Engineer: An aspartate in an acidic loop marks this site on a glyoxalase-like domain-containing protein from Actinomycetes. The binder is a nanobody, numbered sequentially rather than by an antibody scheme.

The target is: MRISGHKVRVREADVALRWTWLVVDSVAPVPLARFWADVFGVEPEQDDDGDWTVAVPDSSVQLLFTAVPESKTLKNRLHLDLSPSSPEEQAAEVERLIGLGATRADVGQTGEESWVVLADPSGNEFCVLSGRD

The starting binder is: EVQLVESGGGLVQPGGSLRLSCAASGFTFGSRKMSWVRQAPGKGLEWIGRIDKFGRKYYNPSLESLVTISRDNSKNTLYLQMNSLRAEDTATYYCARTSGADVDELGYIDYWGQGTTVTVSS

In silico complex, binder last:
Amino acid sequence: MRISGHKVRVREADVALRWTWLVVDSVAPVPLARFWADVFGVEPEQDDDGDWTVAVPDSSVQLLFTAVPESKTLKNRLHLDLSPSSPEEQAAEVERLIGLGATRADVGQTGEESWVVLADPSGNEFCVLSGRD
Amino acid sequence: EVQLVESGGGLVQPGGSLRLSCAASGFTFGSRKMSWVRQAPGKGLEWIGRIDKFGRKYYNPSLESLVTISRDNSKNTLYLQMNSLRAEDTATYYCARTSGADVDELGYIDYWGQGTTVTVSS
């Protein structure tokens, strides 16, 4: 009994909002959902509306993948930061994600940073952190 | 039982405007994608547009300037506003419930209404 007894990180007991979905639009949402399912090591699920969801491990939040007609044209203003279990696993995880269909992305980094910037198959930028985070 | 009932059709003069309604029942309307489709006499189906559960709208590019889709989830009602109507807009207009993960103009439609007829004539 150690987590629920510490409420110092929540000032109000009854917050009215819950984070339910991070909605990810794509012209090709099915393969994108497959990519993120493989990133997190889960199976994607299809809802009654026919959209695909991917559970985020250790979180109540799900990714919801929806079809849109427009392609991405600008850098995203929000991105995911993913931490490996340890710093020693960062390079292996980056190579695993590239094997799943991610690509390296250039958003102005110099190469001296501890994190790696990738893009998913739909071009959404995200980071793999150093594991010291 | 899922039901979709269109209304608001009728005779309208060229250049006129018309708003169609679709009353939905038998399912959680606010959680579903909805579409409008039309069929002119003797022609095939023509997709007009889709609205998702977030209220985002996607239109047939050839019709985008003429139509607006909206929904009122508190009334379980889908709407189609049509402006600057022309004789070629004469058709039966169908409310449809859409399902599927792919972007497809006619999509996977699992339920149709019976349609409401719009006639644009002098």
């Amino acid at each position: 009994m150690r987590i629920s007894g510490h409420k110092v990180r929540v000032r109000e007991a009854d917050v009215a909002l819950r984070w339910t979905w991070l909605v990810v639009d794509s012209v090709a949402p099915v393969p994108l959902a497959r990519f993120w399912a493989d990133v997190f090591g889960v199976e994607p699920e299809q809802d009654d509306d026919g959209d695909w969801t991917v559970a985020v491990p250790d979180s109540s939040v799900q990714l919801l993948f929806t079809a849109v007609p427009e392609s991405k044209t600008l850098k995203n203003r929000l991105h995911l930061d993913l931490s490996p279990s340890s710093p020693e696993e960062q390079a292996a995880e980056v190579e695993r994600l590239i094997g799943l269909g991610a690509t390296r992305a250039d958003v102005g980094q110099t190469g001296e940073e501890s994190w790696v910037v990738l893009a998913d198959p739909s071009g959404n930028e995200f980071c793999v952190l150093s594991g010291r985070d | 039982e899922v039901q979709l009932v269109e209304s608001g059709g009728g005779l309208v003069q060229p250049g006129g405007s018309l708003r169609l309604s679709c009353a939905a029942s038998g399912f959680t309307f606010g959680s579903r994608k909805m579409s409008w489709v039309r069929q002119a006499p003797g022609k095939g189906l023509e997709w007009i547009g889709r609205i998702d559960k977030f209220g985002r709208k996607y239109y047939n590019p050839s019709l985008e300037s003429l139509v607006t889709i909206s929904r009122d989830n508190s009334k379980n009602t889908l709407y189609l506003q049509m402006n600057s109507l022309r004789a070629e807009d004469t058709a039966t207009y169908y409310c449809a419930r859409t399902s599927g993960a792919d972007v497809d103009e006619l999509g996977y439609i699992d339920y149709w209404g019976q349609g409401t007829t719009v006639t644009v004539s002098s």

How do they meet?

Analyst: Every structure and outcome here is computed rather than measured, with each effect drawn from comparing predicted interfaces. That aspartate, target Asp49, forms salt bridges with binder Arg32 and Lys33 in CDR1 and Lys53 in CDR2. In CDR3, binder Gly100 and Ala101 hydrogen-bond backbone to backbone with target Asp49 and Gly50, respectively. Binder Phe54, Tyr58 and Val103 cover nonpolar patches, while binder Arg56 pairs with target Asp25. This design is our first reference.

Engineer: True or false: Y58E/D102L weakens the binder's predicted binding.

Analyst: True, it is predicted to be far weaker. Binder Tyr58 in CDR2 rests on target Val68 and Pro69, and binder Asp102 in CDR3 grazes target Ala67, but the mutant has no reliable placement. Glutamate probably suits that nonpolar patch poorly, though either swap could be responsible.

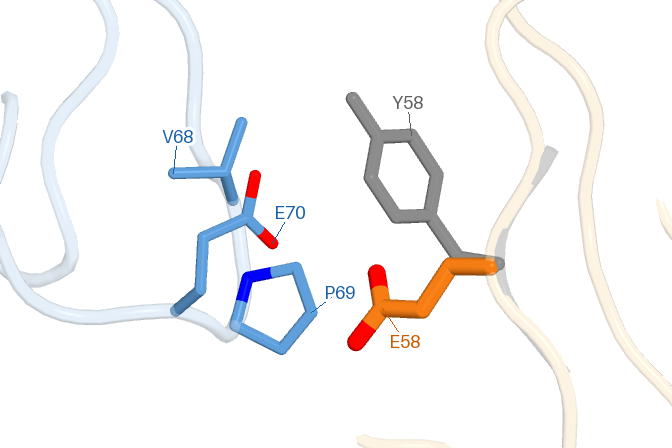
Y58E is overlaid on the earlier pose, with the old side chain gray, the new one orange, and target Val68, Pro69 and Glu70 blue. Throughout, dashed lines are the polar contacts of just the one model drawn; the description keeps to bonds found in a majority of the models.

Engineer: What happens to binding in the Y58W/S99H mutant?

Analyst: It is predicted to go up, making this the reference. Binder Trp58 keeps the packing against target Val68 and Pro69 and adds a hydrogen bond to Glu70. In CDR3, Ser99 only skims the acidic loop, whereas His99 hydrogen-bonds to the backbone of target Asp48 and lies against Asp49 and Gly50. Both larger side chains plausibly reach the target better, but their shares are unknown.

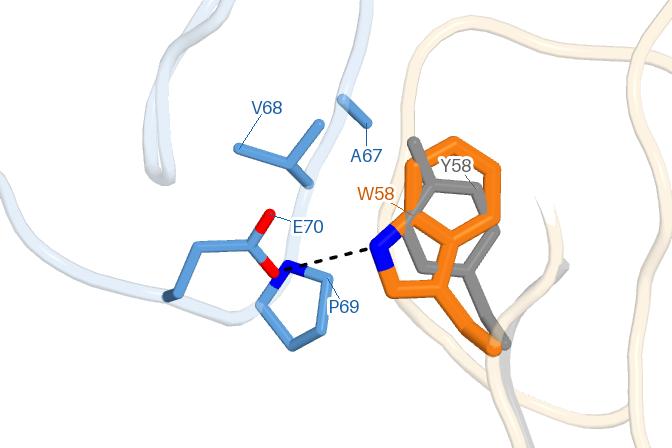
Y58W is shown with target Ala67, Val68, Pro69 and Glu70.

Engineer: Is K53N/A101Y a poorer binder than the reference?

Analyst: Yes, far poorer in the prediction. Binder Lys53 leans on target Trp21 and forms salt bridges with Asp47 and Asp49, while binder Ala101 bonds to the backbone of target Gly50. The mutant cannot be placed with confidence. Lost charge, a bulky ring crowding the loop, or both could explain it.

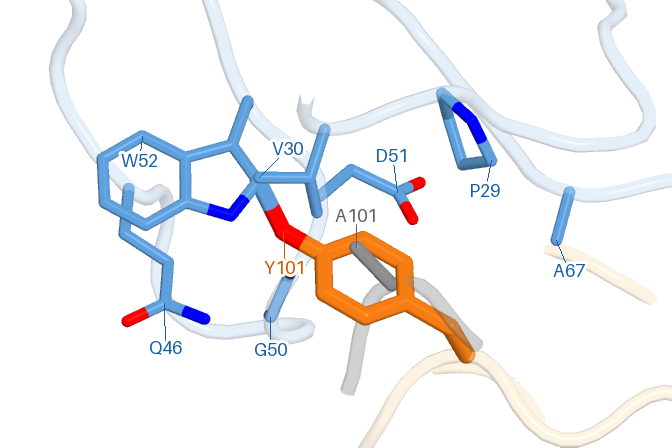
A101Y is shown with target residues including Gly50, Asp51 and Trp52.

Engineer: Choose one label for F54M/V103I: beneficial, detrimental, or neutral.

Analyst: Detrimental, as modelled. In CDR2, Phe54 covers target Trp21, Val23 and Leu64, but methionine reaches only Val23. In CDR3, Ile103 keeps valine's contacts with target Ala67 and Pro69 but loses Val68. Both swaps stay hydrophobic, so shape seems to matter at one or both positions.

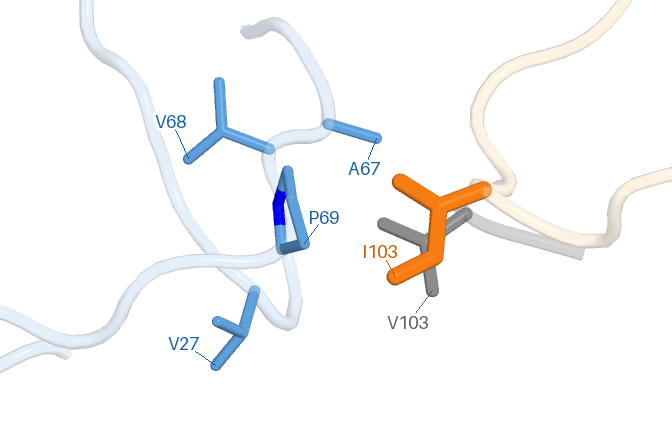
V103I is shown with target Val27, Ala67, Val68 and Pro69.

Engineer: True or false: R32K/R56Y makes a weaker binder.

Analyst: True, predicted binding is much weaker, and the mutant's position is uncertain. In the reference, binder Arg32 packs and pairs with target Asp49, and binder Arg56 in CDR2 pairs with target Asp25 and hydrogen-bonds to Thr66. Tyrosine removes a charge and lysine reshapes one, so either may hurt.

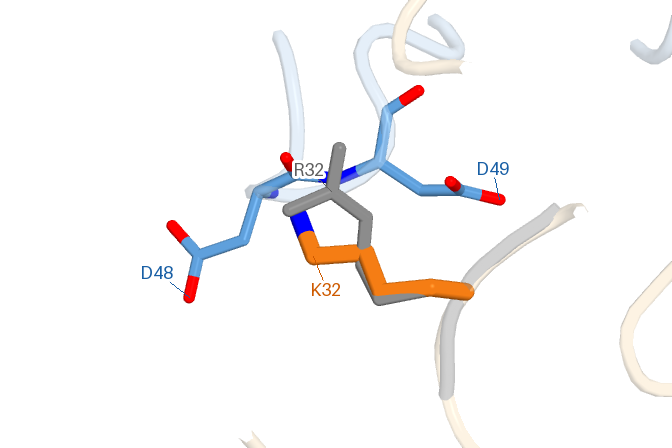
R32K is overlaid on the earlier pose beside target Asp48 and Asp49.

Engineer: What happens to binding with H99G?

Analyst: It is expected to go down. Glycine gives up histidine's hydrogen bond to target Asp48 and its packing against Asp49 and Gly50. Binder Lys53, Phe54 and Arg56 also lose contacts with target Asp47, Leu64 and Thr66, respectively, suggesting that the histidine steadies the wider interface.

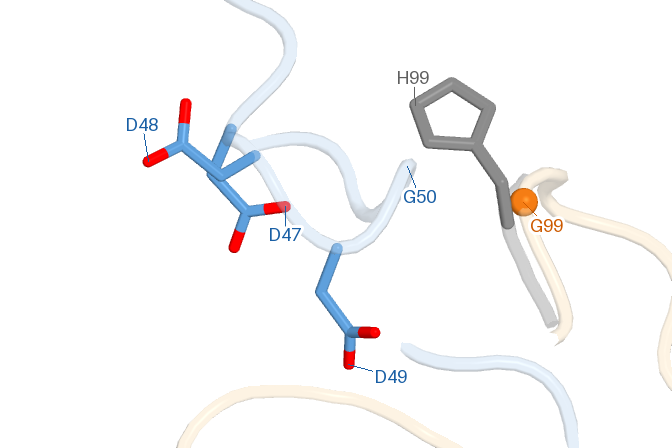
H99G is shown with target Asp47, Asp48, Asp49 and Gly50.

Engineer: Is T98M a poorer binder than the reference?

Analyst: No, it is predicted to bind better and becomes the reference. Threonine and methionine at this CDR3 position both merely brush target Asp49, so local contacts do not explain the gain. Binder Arg50 in CDR2 acquires a hydrogen bond to the backbone of target Ala67, perhaps through a shift in the binder's loops.

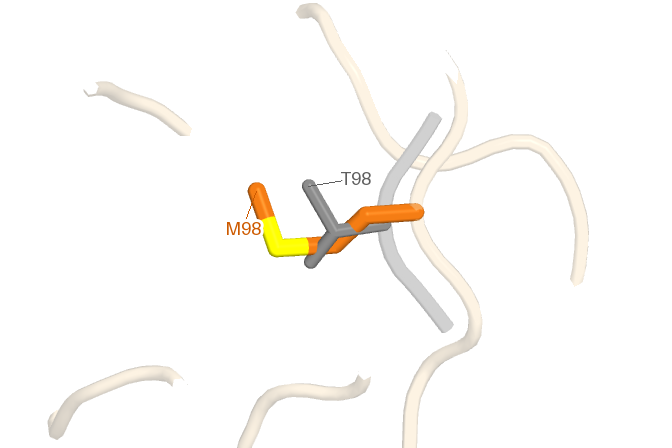
T98M is shown with no target residue near enough to draw.

Engineer: Is G100L beneficial, detrimental, or neutral?

Analyst: Severely detrimental in the prediction. Binder Gly100 bonds backbone to backbone with target Asp49, and with leucine no dependable arrangement emerges. That close approach may need glycine's small size or its unusual freedom of backbone angles.

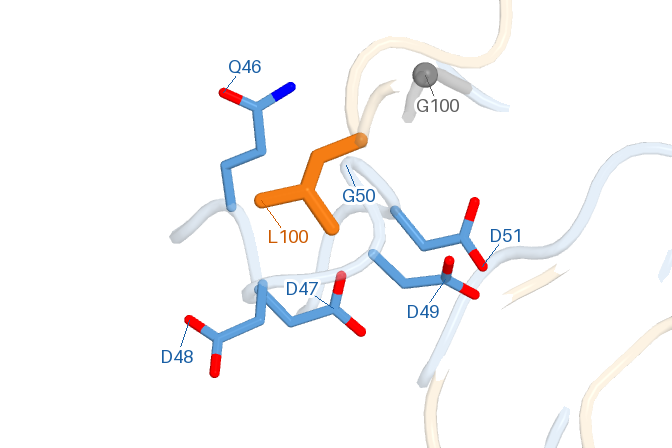
G100L is overlaid on the earlier pose beside target Gln46 through Asp51.

Engineer: True or false: W58Y/H99V weakens binding.

Analyst: True, computed binding is weaker. Binder Tyr58 still covers target Val68 and Pro69 but lacks tryptophan's hydrogen bond to Glu70. Binder Val99 only grazes the loop that histidine bonds to and rests against. Either loss could account for the drop.

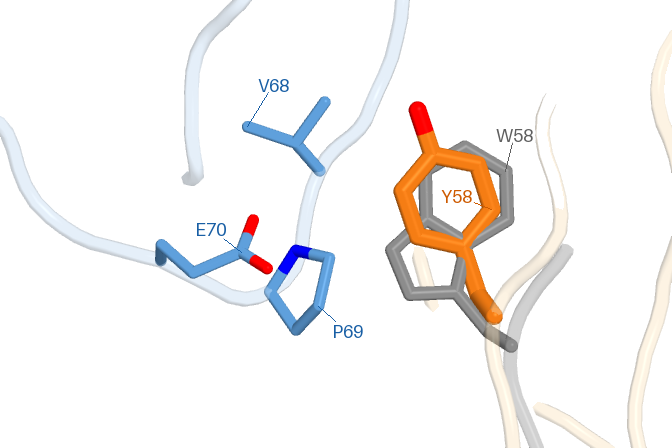
W58Y is shown with target Val68, Pro69 and Glu70.

Engineer: What happens to binding in the W58R mutant?

Analyst: It is predicted to fall sharply, with no trustworthy pose. Arginine could in principle pair with target Glu70, tryptophan's hydrogen-bond partner. Apparently that cannot replace a broad ring over target Val68 and Pro69.

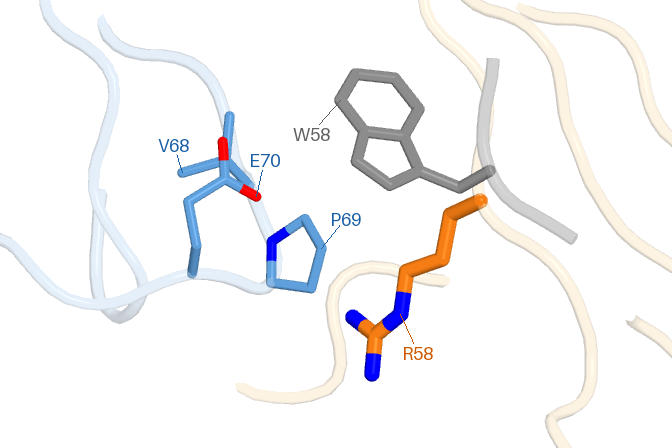
W58R is shown with target Val68, Pro69 and Glu70.

Engineer: Is K53I a poorer binder than the reference?

Analyst: Yes, it is modelled as far poorer and cannot be reliably positioned. In this reference, binder Lys53 touches target Trp21 and forms salt bridges with Asp47, Asp49 and Asp51. Isoleucine offers hydrocarbon but has neither the reach nor the charge that this acidic cluster seems to need.

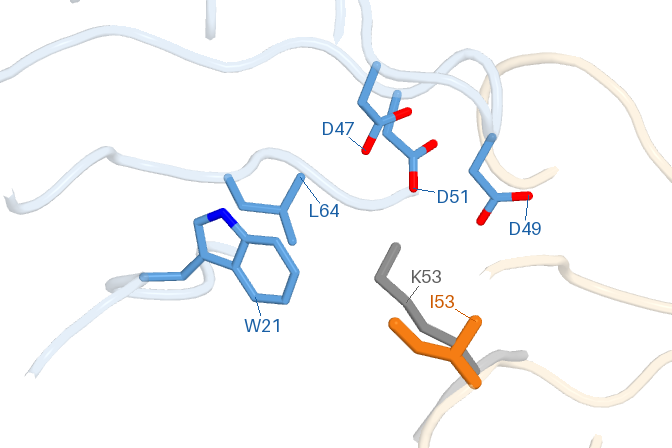
K53I is overlaid on the earlier pose beside target Trp21, Asp47, Asp49, Asp51 and Leu64.

Engineer: Choose a label for R50K/G100K: beneficial, detrimental, or neutral.

Analyst: Strongly detrimental, as computed. Binder Arg50 and Gly100 bond to the target backbone at Ala67 and Asp49, respectively, while the mutant has no convincing placement. Lysine may crowd the acidic loop despite its complementary charge, though the swaps cannot be separated here.

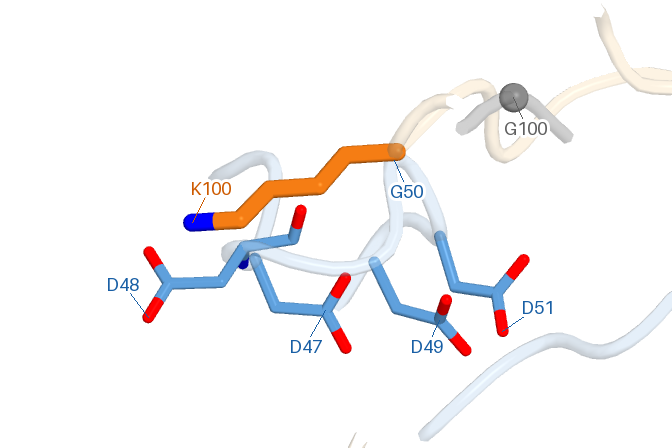
G100K is overlaid on the earlier pose beside target Asp47 through Asp51.

Engineer: True or false: Y108M makes a weaker binder.

Analyst: False, it is predicted to be stronger and becomes the reference. Neither tyrosine nor methionine at this CDR3 position touches the target consistently, and binder Val103 loses its packing against target Ala67. The contacts do not explain this gain.

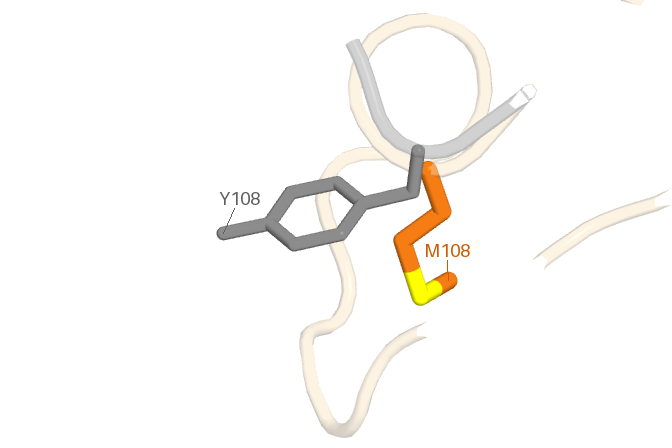
Y108M is shown with no target residue near enough to draw.

Engineer: What happens to binding with R56K?

Analyst: It is expected to drop steeply. Lysine preserves arginine's salt bridge to target Asp25, but elsewhere binder Arg32 loses a hydrogen bond to the backbone of target Asp48. Arginine's longer reach and flat charged group may help seat the binder, although the contacts hardly explain so large a fall.

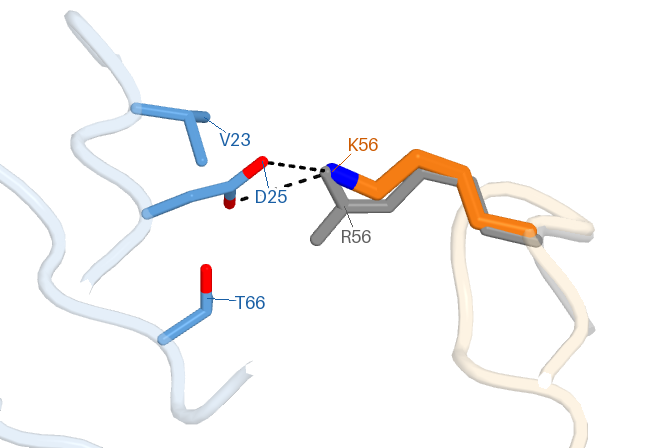
R56K is shown with target Val23, Asp25 and Thr66.

Engineer: Is W58N a poorer binder than the reference?

Analyst: Yes, much poorer by prediction. Asparagine retains tryptophan's contact with target Pro69 but loses Val68 and the hydrogen bond to Glu70. It is probably too small and polar to span this patch.

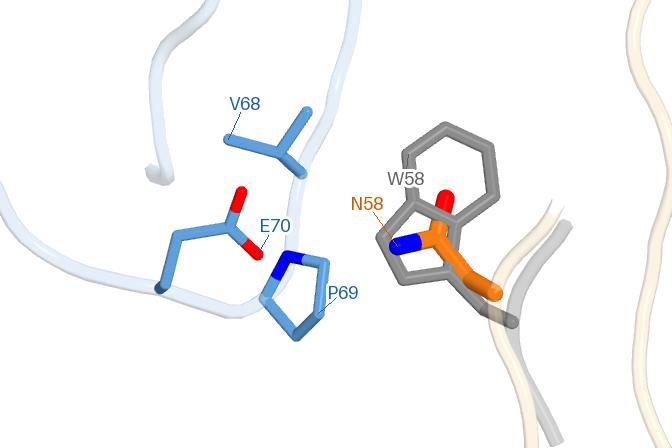
W58N is shown with target Val68, Pro69 and Glu70.

Engineer: Which label fits K53P: beneficial, detrimental, or neutral?

Analyst: Detrimental, by a large predicted margin, with no clear bound arrangement. Proline cannot reproduce lysine's reach along target Trp21 to Asp47, Asp49 and Asp51. As with isoleucine, the missing charge is a likely cause, and proline may also distort CDR2.

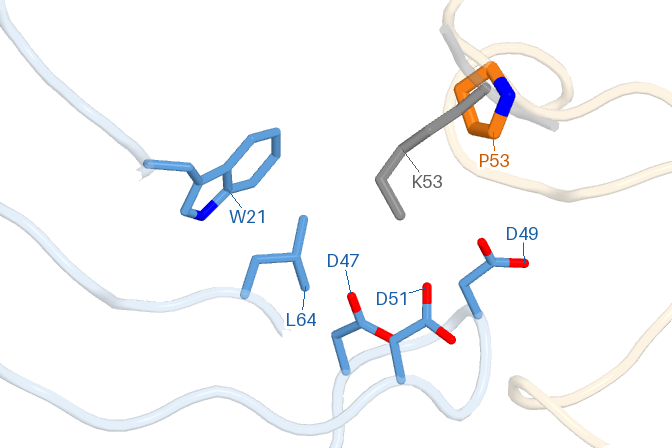
K53P is overlaid on the earlier pose beside target Trp21, Asp47, Asp49, Asp51 and Leu64.

Engineer: True or false: G100E weakens binding.

Analyst: True, modelled binding is far weaker and the pose is uncertain. Glutamate brings negative charge to where glycine bonds with the backbone of target Asp49. Repulsion may contribute, but the mutants with leucine or lysine here fare badly too, so having any bulky side chain is the likelier shared problem.

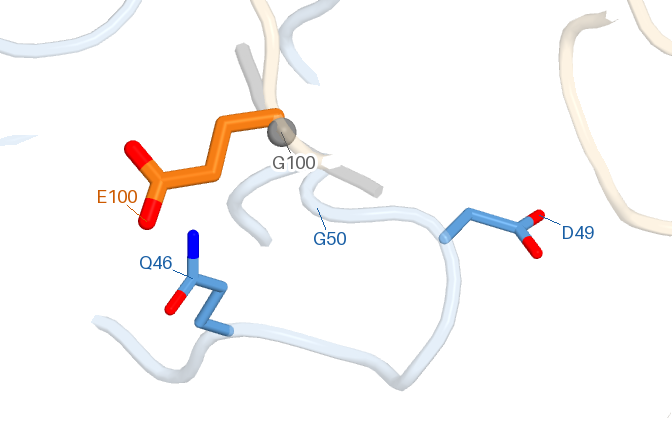
G100E is shown with target Gln46, Asp49 and Gly50.

Engineer: Which design comes out best overall?

Analyst: The one carrying Y58W/T98M/S99H/Y108M. It is predicted to bind far better than the start, though confidence in its interface is only moderate.

Its sequence is: EVQLVESGGGLVQPGGSLRLSCAASGFTFGSRKMSWVRQAPGKGLEWIGRIDKFGRKWYNPSLESLVTISRDNSKNTLYLQMNSLRAEDTATYYCARMHGADVDELGMIDYWGQGTTVTVSS

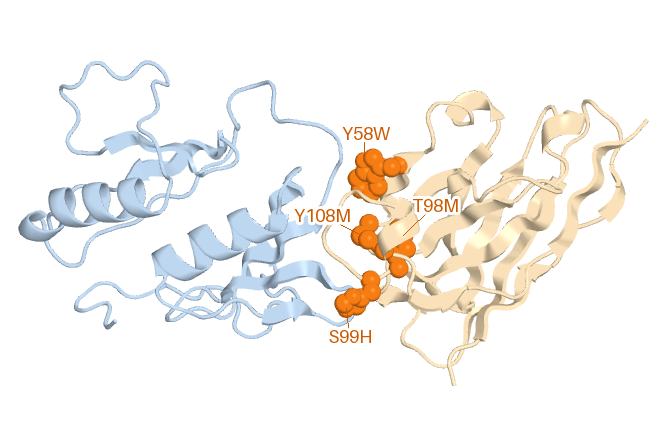
The whole final complex shows the target in pale blue and the binder in pale orange, with side chains that differ from the start as orange spheres.

Engineer: What does this target want from a binder?

Analyst: The predictions favor positive side chains at binder Arg32, Lys33 and Lys53 around target Asp49 and its acidic neighbours, with binder His99 lying against the loop and Gly100 bonding to its backbone. Beyond the loop, they favor binder Arg56 opposite target Asp25, and the best design has binder Arg50 bonding to the backbone of target Ala67.

Aromatic rings appear to suit the nonpolar patches: binder Trp58 covers target Val68 and Pro69 while reaching Glu70, and binder Phe54 covers target Trp21, Val23 and Leu64, though no mutant isolates its role. Methionines at binder positions 98 and 108 are favored despite little or no direct contact.

The predictions argue against bulk at binder position 100, removing the charge at 53, or giving up the rings at 58 and 99. They also warn against assuming that a matching charge is enough, since even lysine is a poor substitute for arginine at 56.